# Nanobody variants against a DUF2116 family Zn-ribbon protein

The target, a DUF2116 family Zn-ribbon domain-containing protein from the Bacteroidota/Chlorobiota group: MKMKFCLSCNKELVGRSDKKFCDTECRSTYHNTNRPLYEISIQKINSALRKNRSLLAHFCPSGKGTVKKEVLVQLGYRVDLFTHIYPFKTGTYFFCYEYGYLPIKEKGIDKMLIIQKQDYMDKLTYSPWSIKIEK

The starting binder, a nanobody (VHH) of 118 residues: QLQLVESGGGLVQAGGSLRLSCTASGSIAVMGWFRQGPGKEREFVASILWSDGRTNYADSVKGRFTISRDNAKNTLYLQMNSLKSEDTAVYYCAALEALITADSEFHWGKGTRVTVSS

Co-folded model of the target and the binder:
């Protein structure tokens, strides 16, 4: 008779032959302990992008809003992380999913002009090789 | 004029717990806790959106700290468990007033000191 044991807590398993864990807690513990390093990095970036989106959404309840950059940064906004951009003549918008912002400066104060994605933006394209990077 | 009054700081041994409070004198859109350790810049700890209670935490405190609120008392709390020496800092309460504008900025409390000893 072959004995099967939980991969996480090593207790004997009873039931189906393909069972590997006692319960959901044991399965989660095992996977967290054995998670590859690249997956940890991916999850950190994904979490930061979702936090960025949530913050933009909060300050943009009607599809448009303006807020000081410092307020968002103080709340944990990561300006170096975004999903995509839209480079227009007036400036480059930085998006985290369906919310984005245009960096603006008013009376020496850095602010974010926050917008929600519009349908026409689905048809906009750009080439990273044609974007000018100024000093 | 929004005023913030913090309390609850003190000396605690590593592994211990402490609860901070902050009472606001006006209508709130966002409240949060920040901290400044010795020789370090002020850093974000946790925040809560007043309207729906959504919370955010710095990675360094997730699972150990819990931010909460009492709307009736206009009071923000920070439950700090499993304290480490690295948590030693002056903790600041901060808030944005309910009517957010393009010129809105955080109002800051005077801070309460938390010292975690080995």
């Amino acid at each position: 008779m072959k004995m099967k044991f939980c991969l996480s807590c090593n207790k004997e398993l009873v039931g189906r032959s393909d069972k590997k864990f006692c319960d959901t807690e044991c399965r989660s513990t095992y996977h967290n302990t054995n998670r590859p390093l690249y997956e940890i990095s991916i999850q950190k970036i994904n979490s930061a992008l979702r936090k960025n989106r949530s913050l933009l959404a909060h300050f943009c309840p009607s599809g448009k809003g303006t807020v000081k950059k410092e307020v968002l940064v103080q709340l944990g906004y990561r300006v170096d992380l975004f999903t995509h951009i839209y480079p227009f003549k007036t400036g480059t918008y930085f998006f985290c999913y369906e919310y984005g912002y245009l960096p603006i400066k008013e009376k020496g104060i850095d602010k974010m002009l926050i917008i929600q994605k519009q349908d026409y933006m689905d048809k906009l394209t750009y080439s990273p090789w044609s974007i000018k990077i100024e000093k | 004029q929004l005023q913030l009054v913090e309390s609850g700081g003190g000396l605690v041994q590593a592994g211990g717990s402490l609860r901070l409070s902050c009472t606001a004198s006006g209508s709130i859109a966002v409240m949060g806790w920040f901290r400044q350790g010795p020789g370090k810049e002020r850093e974000f700890v946790a925040s809560i959106l007043w309207s729906d209670g959504r919370t955010n935490y710095a990675d360094s405190v997730k699972g150990r700290f819990t931010i909460s609120r009492d709307n009736a008392k206009n009071t923000l709390y920070l439950q700090m468990n499993s304290l480490k020496s690295e948590d030693t800092a002056v903790y600041y309460c901060a808030a944005l007033e309910a009517l957010i504008t393009a010129d809105s900025e955080f109002h800051w409390g005077k801070g309460t000191r938390v010292t975690v000893s080995s």

The site on the target combines helix residues K51, L55, H58, F59, V71, Q74 and L75 with strand residues T66, V67, K68 and K111. Numbering is sequential along each chain and follows no antibody scheme. All structures and binding outcomes here are computed, not measured. Each trial mutates the best design so far, initially the starting binder, which has no reliably modelled position on the target.

1. Is the A102→Y + F106→N variant predicted to bind the target more strongly? No, it appears to bind more weakly. One position gains an aromatic ring while the other trades its ring for a polar amide. Neither binder can be placed with confidence, so contacts cannot explain the decline.

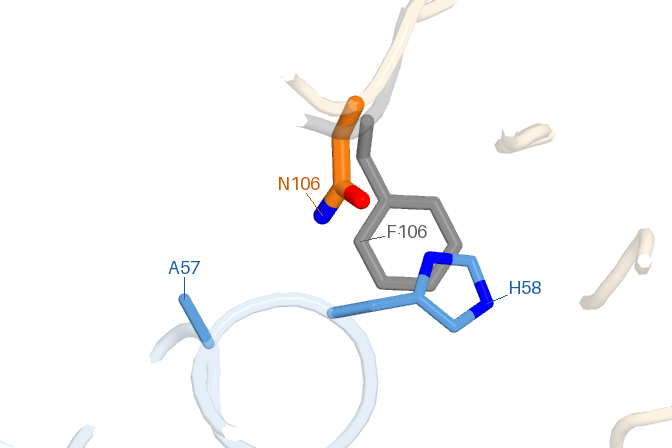
F106→N near target A57 and H58, with the old binder laid onto the new pose, the old side chain gray, the new one orange and target residues blue. Throughout, dashed lines are the polar contacts of just the one model drawn; the text counts only contacts that most of the models share.

2. Does S104→G + F106→L damage predicted binding? It does; binding suffers. Glycine loosens the backbone, and leucine keeps position 106 hydrophobic but removes its ring. Docking is uncertain before and after, so the cause is unclear, and the starting binder stays.

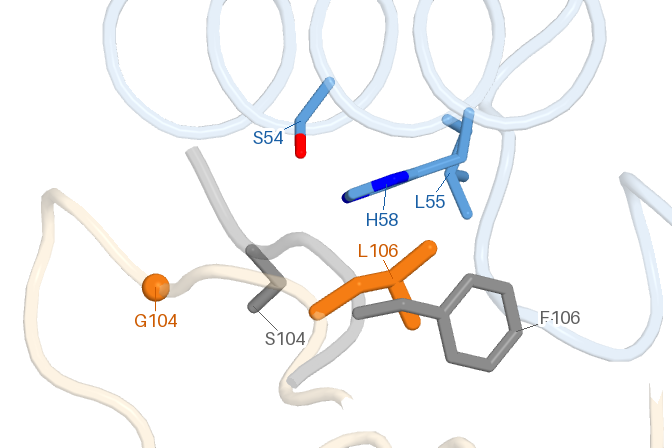
S104→G + F106→L with target S54, L55 and H58, the old binder superimposed on the new pose.

3. Is R54→V expected to enhance or reduce affinity? It is expected to enhance it, and V54 is carried forward. The binder now takes a credible pose, though the valine makes no consistent target contact. Removing a long, positive side chain may ease the approach to a lysine-rich site.

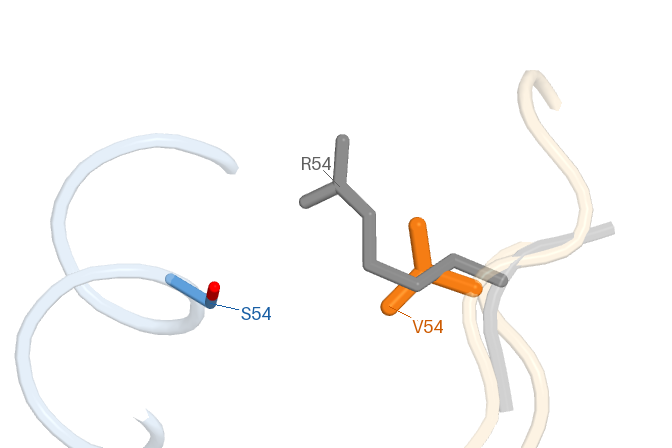
Binder R54→V beside target S54.

4. What is the predicted effect of V30→Y on binding? Strongly negative. Binder V30 rests against target H58 and L75, whereas the tyrosine variant has no dependable pose. A large, rigid ring probably overfills the space beside these helix residues.

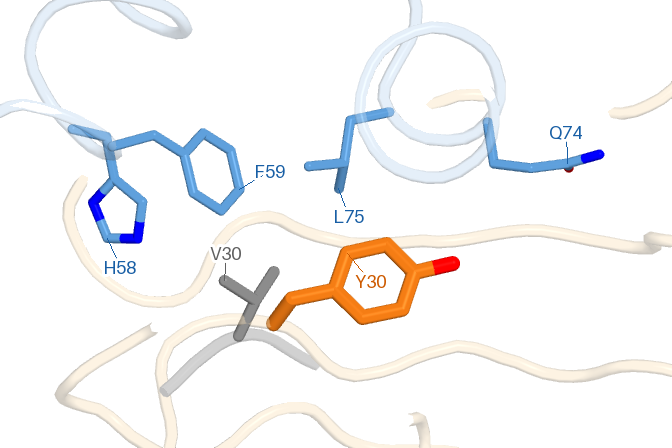
V30→Y with target H58, F59, Q74 and L75.

5. Is it true that N56→D + F106→S would leave binding unaffected? No, binding is predicted to drop. Binder N56 lies against target K51 and hydrogen-bonds to the backbone of target L75, while binder F106 covers target V71, Q74 and L75. The variant cannot be placed reliably. Aspartate lacks the amide's hydrogen-bond donor and serine lacks the ring's nonpolar surface, so either could be responsible.

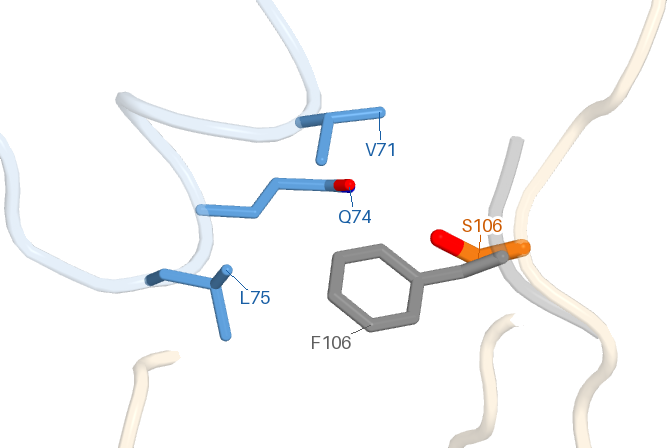
F106→S with target V71, Q74 and L75, the variant laid onto the earlier design's pose.

6. If we swap in L96→M + D103→M, does the modelled binder hold on any differently? Yes, its hold is far weaker. Binder L96 nestles against target F59 and V71, and binder D103 forms a salt bridge with target K111. With two methionines, the pose becomes uncertain. The lost charge pair is a plausible cause, but replacing branched leucine with a more flexible chain may also matter.

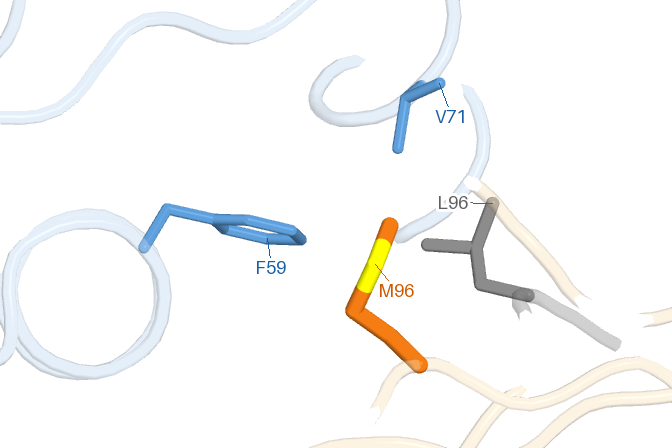
L96→M beside target F59 and V71.

7. Is the S104→N variant predicted to bind more strongly? No, it appears to bind much more weakly. Binder S104 only grazes target K68 and V71, yet asparagine leaves the binder without a clear placement. Such light contact hardly explains the loss; the small serine may help shape its own loop.

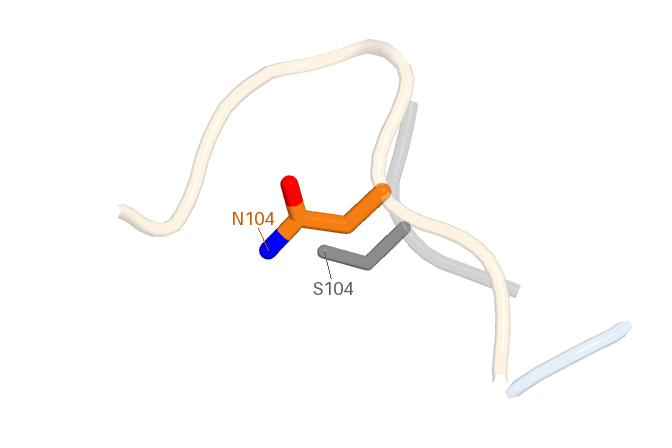
S104→N, with no target residue near enough to be drawn.

8. Does D103→Y + S104→F damage computed binding? It does, severely. Before the change, binder D103 pairs with target K111 and binder S104 skims target K68 and V71; afterward, no trustworthy pose emerges. Removing the charge and crowding two rings into the loop could both contribute, consistent with trials 6 and 7.

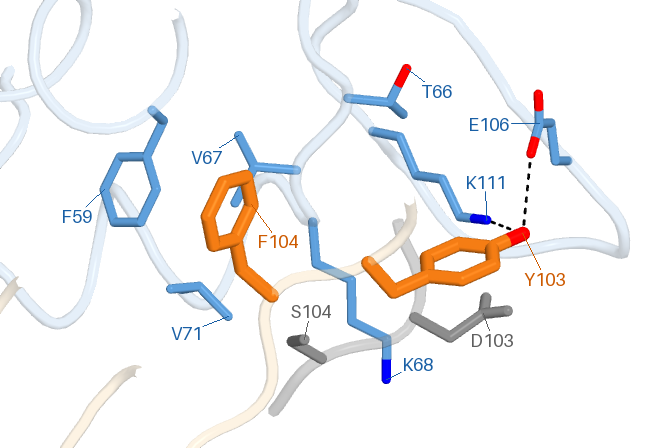
D103→Y + S104→F with target F59, T66, V67, K68, V71, E106 and K111.

9. Is L99→P expected to enhance or reduce affinity? It is expected to enhance it, and P99 joins V54 in the best design so far. Neither leucine nor proline keeps a steady contact with the target. Proline restricts the backbone, so it may favor a loop shape that presents nearby binder residues such as L96 and D103.

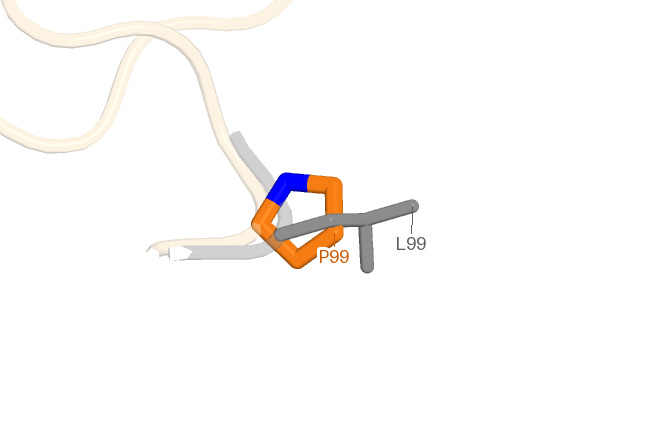
L99→P, with no target residue within drawing distance.

10. What is the predicted effect of S51→G on binding? Neutral. Binder S51 just brushes target H58, and glycine makes no lasting contact. That touch seems to contribute little, and the best design so far keeps its serine.

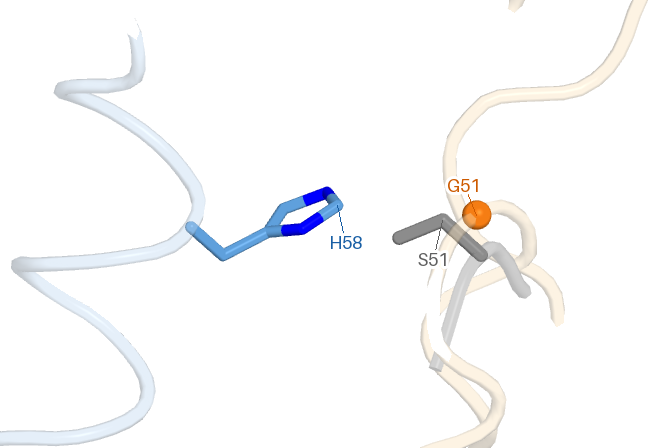
Binder S51→G near target H58.

11. Is it true that V30→L + V54→A would leave binding unaffected? No, binding is predicted to rise, and both mutations are kept. Binder V30 meets target H58 and L75, while L30 meets only L75. Binder V54, by now in faint contact with target S54, gives way to an alanine with no regular partner, and binder N56 loses its packing against target K51. These losses do not explain the gain, and neither mutation can be credited alone.

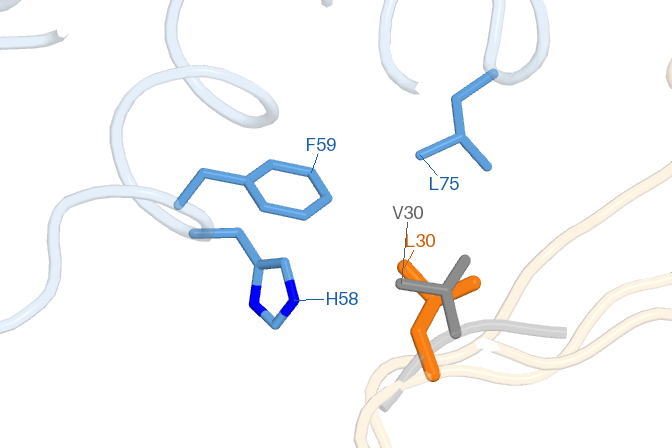
V30→L with target H58, F59 and L75.

12. If we swap in L96→F, is the binder expected to hold on any differently? Yes, it is expected to lose much of its hold. Binder L96 fits against target F59 and V71, but the phenylalanine variant finds no convincing pose. Both side chains are hydrophobic, which suggests that this spot selects for size and shape.

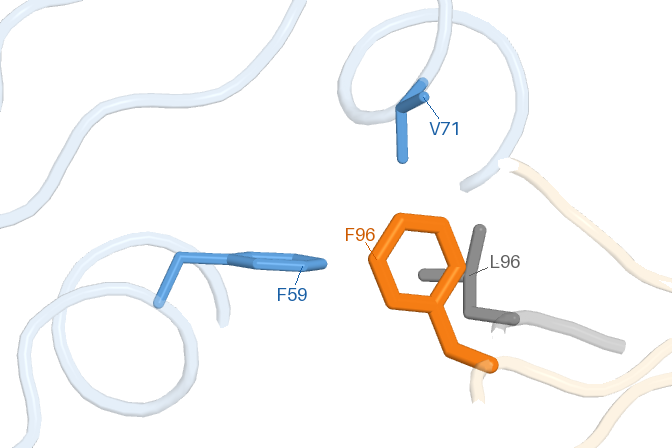
L96→F beside target F59 and V71.

13. Is the S47→I + A102→Y variant predicted to bind more strongly? No, it appears to bind far more weakly. Binder S47 lightly touches target L75, while binder A102 sits against target T66 and makes a backbone hydrogen bond to target K111. The variant's placement is unresolved. Both mutations add bulk, so crowding at either position is possible.

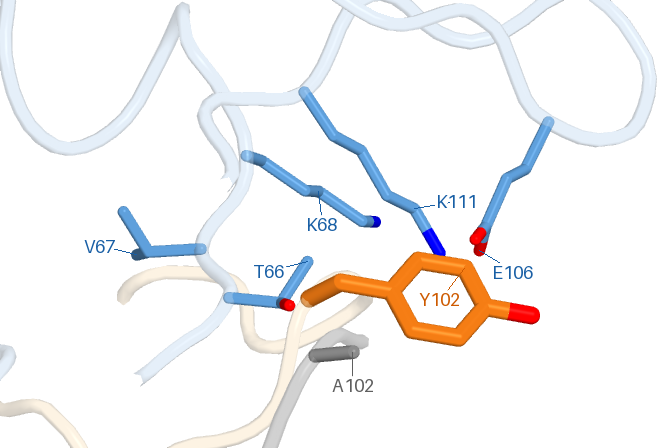
A102→Y with target T66, V67, K68, E106 and K111, the variant superimposed on the earlier design's pose.

14. Does L49→F damage predicted binding? It doesn't; binding improves, and F49 is carried forward. Leucine reaches only target H58, whereas phenylalanine spreads across L55, H58 and F59. Binder D52 also gains a hydrogen bond to target H58, and binder N56 again meets target K51. The broad ring likely suits this nonpolar and aromatic helix face and helps seat its neighbors.

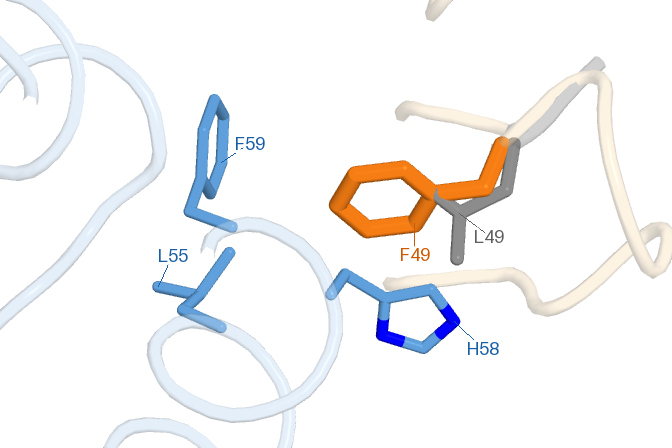
L49→F with target L55, H58 and F59.

15. What is the computed effect of A102→D on binding? Neutral, so A102 stays. Aspartate preserves alanine's contact with target T66 and the backbone hydrogen bond to target K111. It adds a salt bridge with that lysine but also lies near the negative target E106, so attraction and repulsion may cancel.

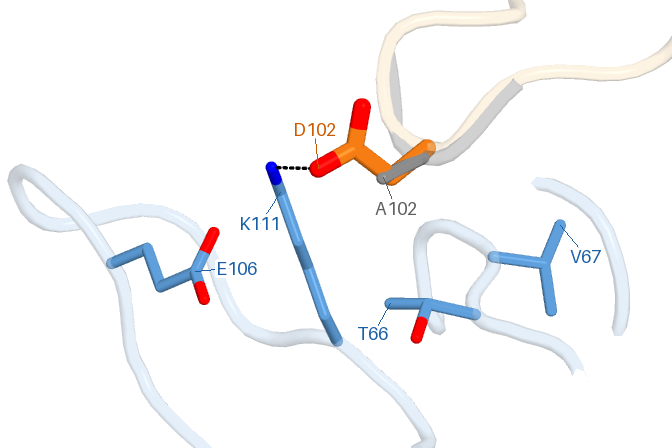
A102→D with target T66, V67, E106 and K111.

The best design overall comes from trial 14 and is predicted to bind far better than the start. It carries V30→L + L49→F + R54→A + L99→P, and its interface is modelled with confidence.

Its sequence: QLQLVESGGGLVQAGGSLRLSCTASGSIALMGWFRQGPGKEREFVASIFWSDGATNYADSVKGRFTISRDNAKNTLYLQMNSLKSEDTAVYYCAALEAPITADSEFHWGKGTRVTVSS

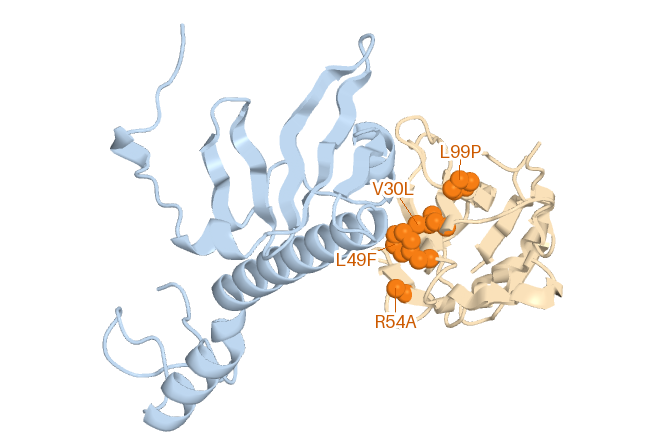
The whole final complex, with the target pale blue, the binder pale orange and side chains that differ from the start as orange spheres.

Against this target, the predictions favor well-fitted hydrophobic side chains over the helices. That means an aromatic ring at binder position 49 against target L55, H58 and F59, leucine at 96 against target F59 and V71, and an aliphatic residue at 30 against target L75. Binder F106 covers target V71, Q74 and L75; every variant replacing it fares worse, though each has a second mutation. Binder F34, F44 and I100 add packing that no trial tests.

Around this core, the modelled interface pairs binder acids D59, E105 and D103 with target K51, K68 and K111, respectively. Binder D52 hydrogen-bonds to target H58, while binder N56 and the backbone of Y57 engage target K51. Elsewhere in the binder, the predictions favor a small, uncharged residue at 54, proline at 99, serine at 104, and alanine or aspartate at 102.

They disfavor tyrosine at binder position 30, arginine at 54, phenylalanine at 96 and asparagine at 104. Paired mutations also argue, less directly, against tyrosine at 102 and against removing the charge at 103.